The target is a DUF805 domain-containing protein from Xanthomonadales.

Here is its sequence: MREHLTRELIKARTGLIRTYVLHVVWFTVMCAFISLQWDKDGLKATVLLTLVTVPPVLFYTVRVHKLCRSIDPAARTVGLVPVLVTTLILSPFESGLILPAKNLLVANKVLRVHRQHAVVLATTGCGP

And here is the starting minibinder: SDKEAKMMELVAQLLKKMDPDAFSLKGFAKAATGQDEIIYDMEMELVEMQVEYNRLDPNDPEGRKERAKLADEIIALLEELLAQ

Here is the predicted structure of the unmutated complex.
């Protein structure tokens, strides 16, 4: 059922946005501690909190990927393997900043197209 | 019919409103707060009404009566969606 998948994608996108905002907030606070050379205990705490926000944002990044591909197989979302590679090889902070943004943009497009298409199909008999 | 013309005009406005190509801060906030799920439910209610409107026979007097009722409801829902 395309409607069921669309609802799940909307829910997953909301989860991704909420967790992404939380991660960005803590990443910004962490960067403030580094840049202003505040106390070391505060820096340690913000590093830990920023790392704690990474698993949820990556979970929703992958979930959005799976749902987007279920609705539109040509969707160019970032899947599990690139998420793992970026997180383990490069940085969990950068994977939590870049990869969710890409999947959000693609998910917005997939949802917009699907919602528009549903309305257009339903109205095709509304004319003469 | 004036009602069918009104419905088509409002649908065209809704489709234009639904088509931002790039990042929208308003759309981001609606998604973050869960408002877009409510809007989606309203859109699916609209789809159901349109399908029923198209199913009803315009040549049957009872069908015409129900189509007129549905047209009023569809216009009302479209105006509500456009206000979002």
């Amino acid at each position: 059922m395309r409607e069921h998948l669309t609802r799940e994608l909307i829910k997953a996108r909301t989860g991704l946005i909420r967790t992404y905002v939380l991660h960005v907030v803590w990443f910004t606070v962490m960067c403030a501690f580094i840049s202003l050379q505040w106390d070391k205990d505060g820096l340690k705490a913000t590093v830990l909190l920023t790392l704690v926000t990474v698993p949820p944002v990556l979970f929703y990044t992958v979930r959005v990927h799976k749902l987007c591909r279920s609705i539109d197989p040509a969707a160019r979302t970032v899947g599990l393997v690139p998420v793992l590679v970026t997180t383990l090889i490069l940085s969990p902070f950068e994977s939590g900043l870049i990869l969710p943004a890409k999947n959000l943009l693609v998910a917005n497009k997939v949802l917009r197209v699907h919602r528009q298409h549903a309305v257009v199909l339903a109205t095709t008999g509304c004319g003469p | 019919s004036d009602k069918e013309a009104k419905m088509m005009e409002l649908v065209a406005q809704l489709l234009k409103k639904m088509d931002p190509d790039a990042f929208s801060l308003k759309g981001f906030a609606k998604a973050a707060t869960g408002q877009d799920e409510i809007i989606y439910d309203m859109e699916m209610e609209l789809v159901e009404m349109q399908v029923e409107y198209n199913r009803l026979d315009p040549n049957d007097p009872e069908g015409r009566k129900e189509r007129a009722k549905l047209a009023d409801e569809i216009i009302a829902l479209l105006e509500e969606l456009l206000a979002q």

Every structure and outcome here is computed rather than measured, with each effect judged by comparing predicted interfaces.

## Design 1: Met18Gln and Asp19Met

I'd call Met18Gln with Asp19Met a heavy loser for predicted binding. In the starting binder, our first incumbent, Met18 lies against the target's Arg115, Gln116 and Val119, while Asp19 grazes its Arg112 and Gln116. With both changed, the binder cannot be placed reliably, and we can't yet divide the blame.

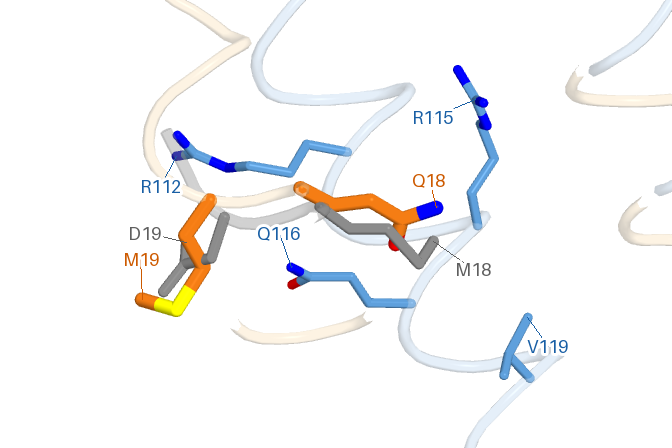
Met18Gln and Asp19Met, with old side chains gray, new ones orange, and target Arg112, Arg115, Gln116 and Val119 blue. Each close-up shows one of several predicted models, with close polar atoms joined by dashes; only those that persist from model to model count as bonds in the text.

## Design 2: Met18Glu

After Met18Glu, the modelled interface is plausibly far less stable. Again no dependable arrangement emerges, and this time position 18 alone is responsible. I infer that this spot needs nonpolar packing more than a negative charge, despite the target's nearby Arg115.

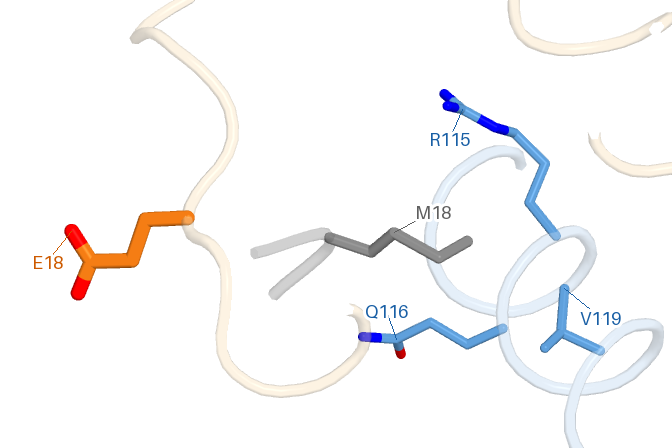
Met18Glu laid onto the incumbent's pose, with target Arg115, Gln116 and Val119.

## Design 3: Leu15Tyr

For predicted binding, Leu15Tyr is detrimental. Leucine touches the target's Gln116, Val119 and Val120, and its backbone hydrogen-bonds to Gln116. Tyrosine gives up that bond and Val119, which the binder's Val47 also loses. A new salt bridge from binder Glu37 to target Lys11 doesn't compensate. The ring may be too bulky here.

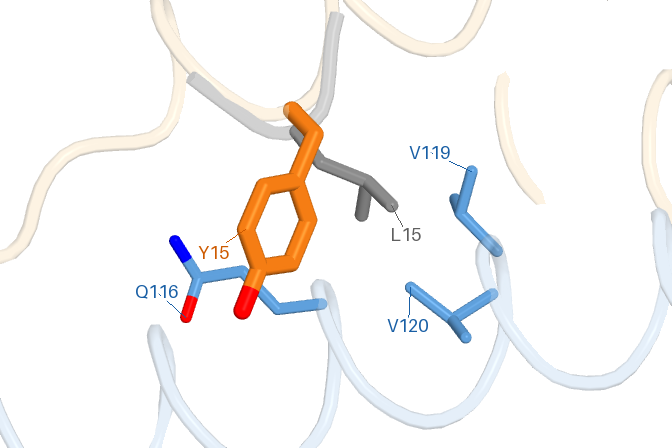
Leu15Tyr beside target Gln116, Val119 and Val120.

## Design 4: Glu66Gln

Glu66Gln is a probable wash in the prediction. This position on the binder's fourth helix makes no lasting contact with either side chain, which likely explains why removing its charge matters little.

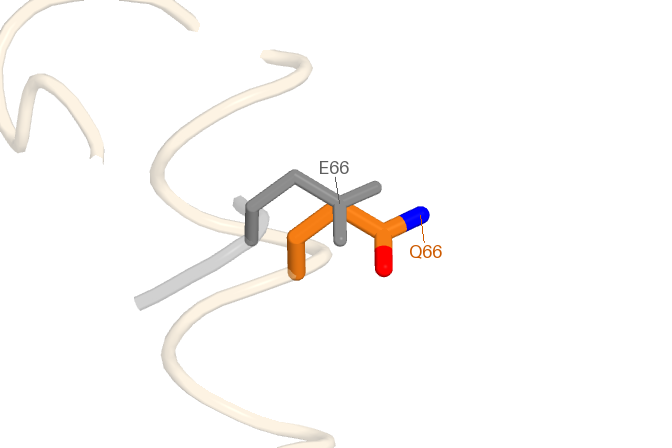
Glu66Gln, with no target residue near enough to draw.

## Design 5: Val51Thr

Note that Val51Thr leaves predicted affinity about where it is. Valine, on the binder's third helix, has no consistent partner, and the similarly sized threonine only brushes the target's Ala122. We keep valine.

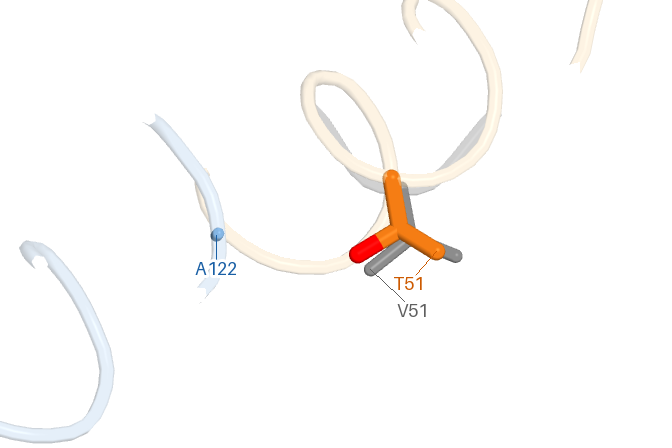
Val51Thr near target Ala122.

## Design 6: Met18Trp and Glu37Trp

With Met18Trp and Glu37Trp, the binder is predicted to be looser than the incumbent. Trp18 keeps methionine's partners, and Trp37 touches the target's Ile10 as well as Lys11. But the binder's Leu15 loses its backbone hydrogen bond to target Gln116 and its contact with Val119. Added bulk may displace the first helix, though neither change is isolated.

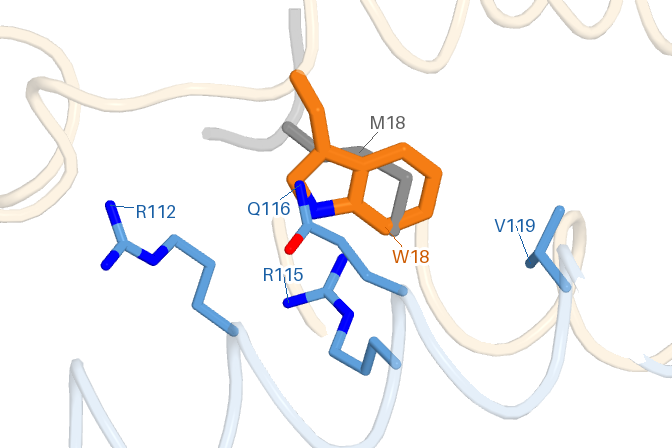
Met18Trp among target Arg112, Arg115, Gln116 and Val119.

## Design 7: Glu43Lys

I'd call Glu43Lys a major loser for computed binding. Glu43, on the binder's third helix, forms a salt bridge with the target's Arg115. Lysine would put like charges together, a likely reason that no convincing complex appears.

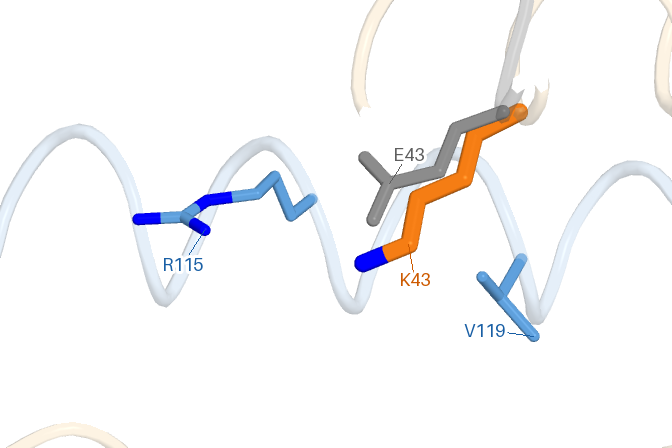
Glu43Lys with target Arg115 and Val119.

## Design 8: Glu43Gln and Gln50Val

After Glu43Gln and Gln50Val, the interface is expected to be much less stable. The binder finds no trustworthy placement. I suspect the lost charge opposite target Arg115, but Gln50 rests against the target's Ala122 and Thr123, so replacing it could contribute too.

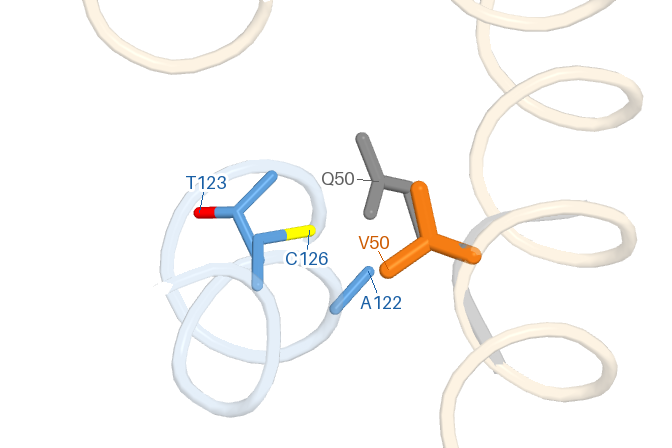
Gln50Val laid onto the incumbent's pose, with target Ala122, Thr123 and Cys126.

## Design 9: Val11Thr

For modelled binding, Val11Thr is neutral. Both side chains reach from the first helix to the target's Thr123, so their shared shape may matter more than polarity. The starting binder remains the incumbent.

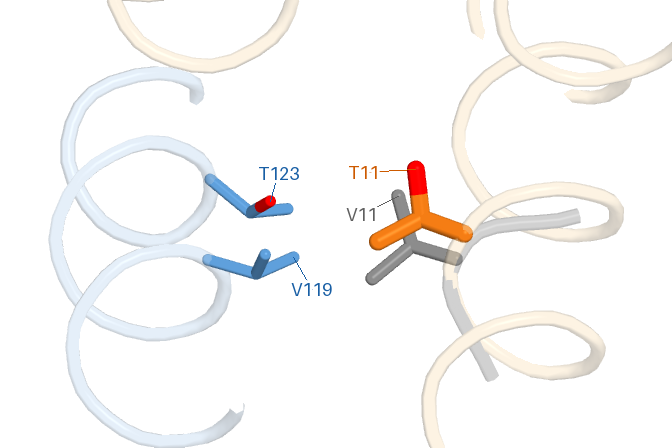
Val11Thr beside target Val119 and Thr123.

## Design 10: Gln50Leu

Gln50Leu is a probable improvement in predicted binding. Leucine keeps glutamine's contact with target Ala122 and drops Thr123. Meanwhile the binder's Val51 settles against Ala122, and its Glu4 hydrogen-bonds to the backbone of target Gly127. A nonpolar side chain plausibly suits alanine's methyl group better. We carry Leu50 forward.

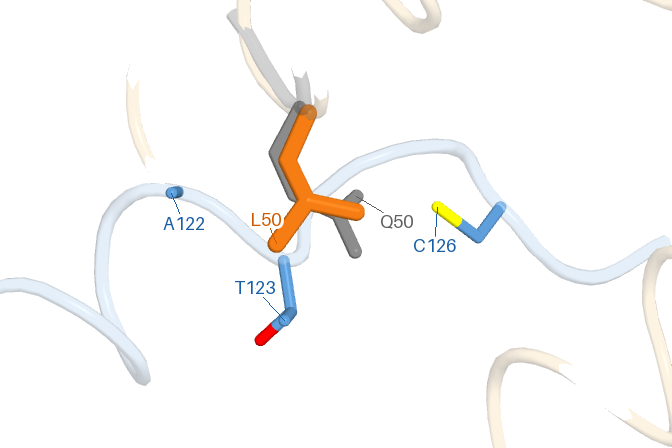
Gln50Leu with target Ala122, Thr123 and Cys126.

## Design 11: Phe28Leu and Glu43Trp

Note that Phe28Leu with Glu43Trp sharply weakens predicted affinity. In the incumbent, Phe28 on the second helix touches target Ile17, and Glu43 pairs with target Arg115; now the docking is uncertain. Leu28 may contribute, but every design lacking Glu43 fares this way, which points toward the salt bridge.

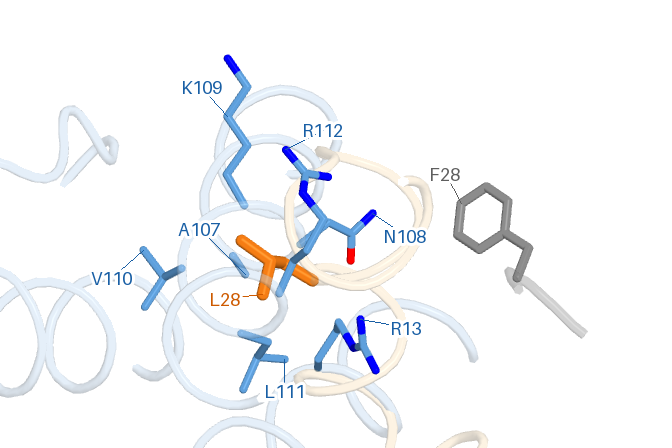
Phe28Leu laid onto the incumbent's pose, with target residues including Arg13, Asn108 and Arg112.

## Design 12: Pro20Glu

With Pro20Glu, the binder is predicted to be tighter than the incumbent. Proline leans on target Arg112, whereas glutamate has no regular partner. Instead, the binder's Asp19 gains a salt bridge to that arginine and a hydrogen bond to target Gln116, and binder Thr33 gains a backbone hydrogen bond to target Arg18.

The binder's Glu4, Met8 and Met18 lose contact with target Gly127, Cys126 and Arg115, respectively. Perhaps removing rigid proline lets the first helix settle more favorably overall. Glu20 joins Leu50 in the incumbent.

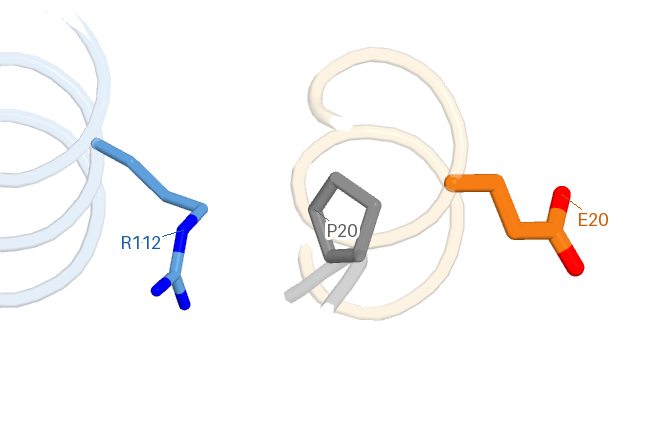
Pro20Glu near target Arg112.

## Design 13: Val51Thr

I'd call Val51Thr, on this new background, neutral for predicted binding. Valine now sits against target Ala122, while threonine only skims it, and binder Glu37 loses target Ile10. Those contacts appear to count for little. Valine stays.

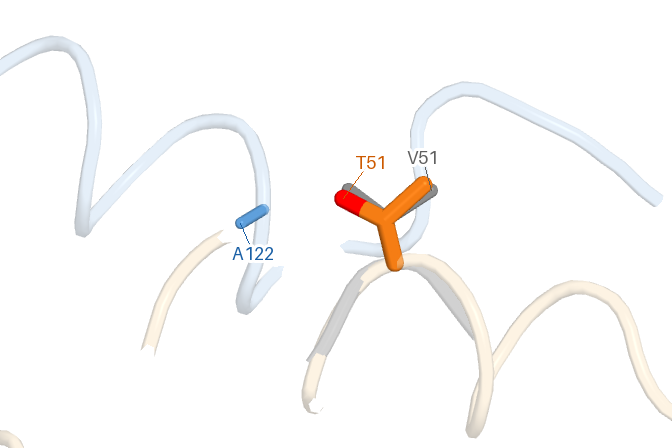
Val51Thr beside target Ala122.

## Design 14: Ala31Leu

After Ala31Leu, the modelled interface is plausibly as stable as before. The backbone hydrogen bond to target Thr14 survives, leucine reaches target Arg13 and Ile17, and binder Asp36 gains a salt bridge to target Arg115. The contacts don't explain why this brings no benefit. We keep alanine.

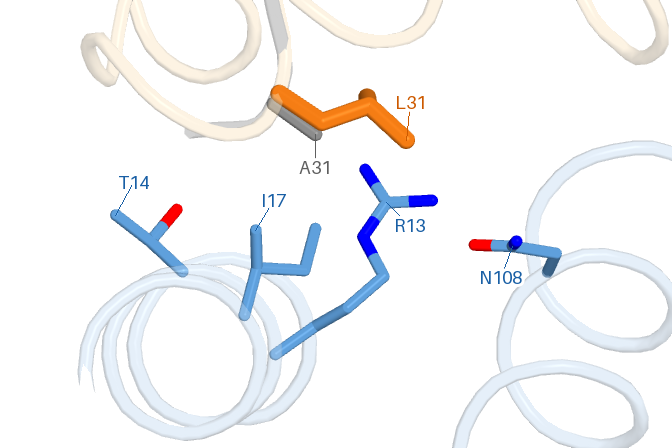
Ala31Leu with target Arg13, Thr14, Ile17 and Asn108.

## Design 15: Glu37Ile

For predicted binding, Glu37Ile is neutral. Isoleucine retains the target's Ile10 and Lys11 and adds Arg7, while binder Met18 and Asp36 pick up target Arg115 and Ile10, respectively. Extra packing may merely offset losing a negative charge near basic residues. The incumbent stands.

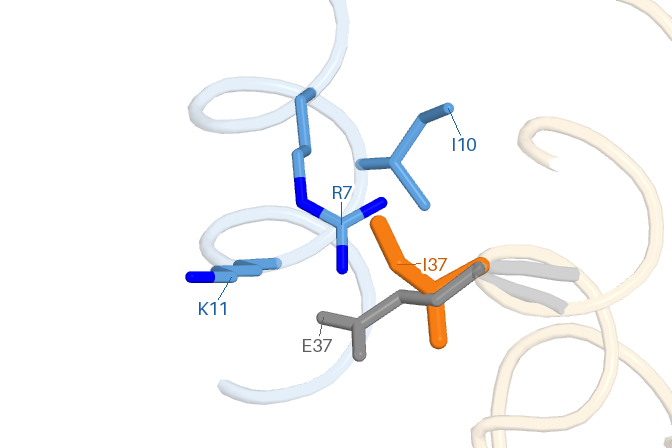
Glu37Ile among target Arg7, Ile10 and Lys11.

## Design 16: Met44Thr

Met44Thr comes out of the computation as a probable wash. Packing against target Glu3 becomes a hydrogen bond, and the binder's Met18 and Asp36 both engage target Arg115. It looks like an even trade, and methionine stays.

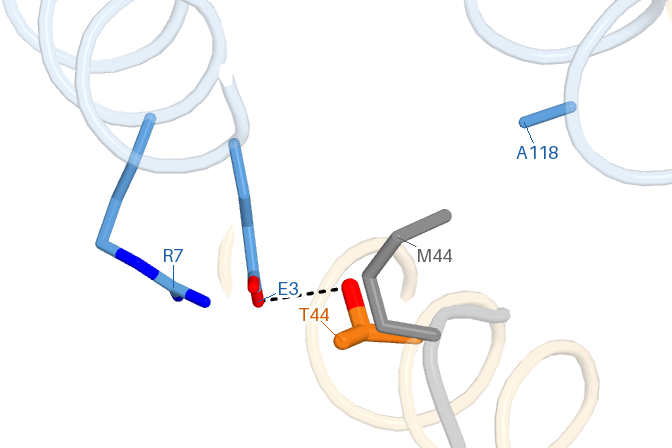
Met44Thr with target Glu3, Arg7 and Ala118.

## Design 17: Phe28Tyr and Ile39Gln

Note that Phe28Tyr with Ile39Gln leaves expected affinity essentially unchanged. Tyrosine keeps target Ile17, exchanges Val21 for Leu104 and Asn108, and hydrogen-bonds to that asparagine. Position 39 only grazes target Arg115 either way. Binder Ala22 gains target Asn108 and Arg112, and binder Met18 regains Arg115, but binder Thr33 loses its bond to target Arg18. Gains and losses may cancel; neither change is kept.

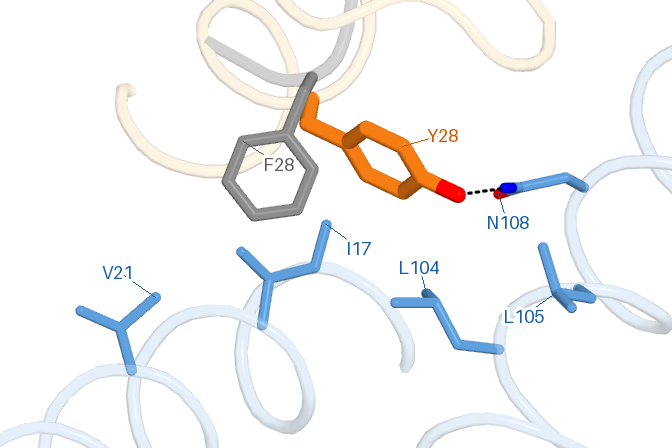
Phe28Tyr with target Ile17, Val21, Leu104, Leu105 and Asn108.

## Design 18: Phe23Asn and Phe28Trp

With Phe23Asn and Phe28Trp, predicted binding is likely tighter than the incumbent's. Position 23 has no persistent contact before or after. Tryptophan trades target Val21 for Leu104 and Asn108 while holding Ile17. The binder's Ala22 and Met18 make the same gains as in the tyrosine design, but its Thr33 keeps the bond to target Arg18. The larger ring may span this patch better, though we can't credit it alone. Both changes go forward.

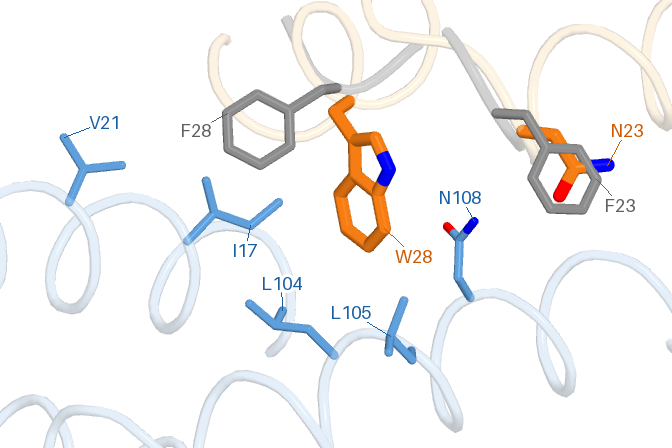
Phe28Trp and Phe23Asn with target Ile17, Val21, Leu104, Leu105 and Asn108.

## Design 19: Met44His

I'd call Met44His neutral for predicted binding. Histidine lies against target Glu3 just as methionine does, again suggesting a tolerant position. The incumbent holds.

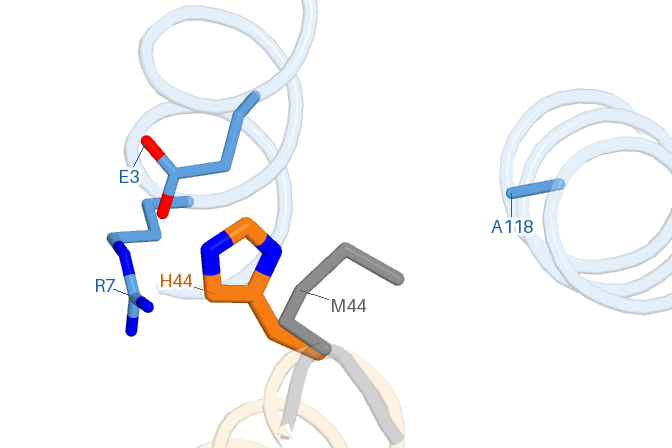
Met44His with target Glu3, Arg7 and Ala118.

## What this target wants

The best overall is design 18, which carries Pro20Glu, Phe23Asn, Phe28Trp and Gln50Leu. Its interface is confidently modelled, and it is predicted to bind far better than the start.

Here is its sequence: SDKEAKMMELVAQLLKKMDEDANSLKGWAKAATGQDEIIYDMEMELVEMLVEYNRLDPNDPEGRKERAKLADEIIALLEELLAQ

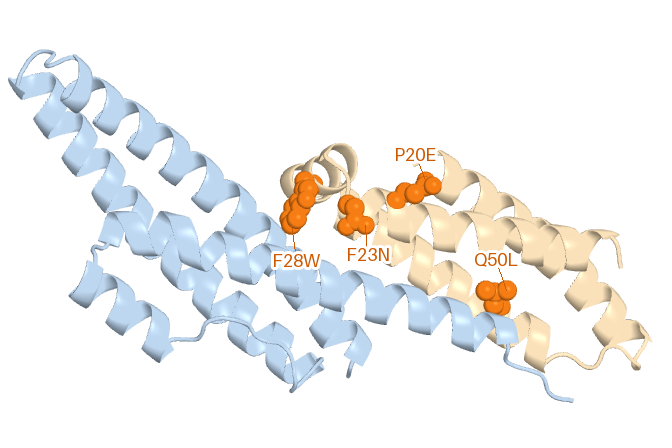
The final complex, with the target pale blue, the binder pale orange, and side chains that differ from the start as orange spheres.

The predictions favor acidic side chains facing the target's arginines. The strongest case is binder Glu43 opposite Arg115. The binder's Asp19 also pairs with Arg112, its Asp36 with Arg13 and Arg115, and its Asp41 with Arg7.

Along the target helix from Arg115 to Thr123, they favor medium-sized nonpolar side chains: the binder's Leu15, Met18 and Leu50. Binder Val47 lies there too, and binder Tyr40 reaches from Arg115 to the target's first helix, though neither is varied. They also favor glutamate over proline at binder position 20, and tryptophan at 28, spanning target Ile17 and Leu104, at least alongside asparagine at 23.

Binder positions 11, 31, 37, 44, 51 and 66 accept the single changes tried without benefit, even where contacts are added. Above all, the predictions favor keeping the negative charge at 43, keeping glutamate out of 18, and avoiding tyrosine at 15 or paired tryptophans at 18 and 37.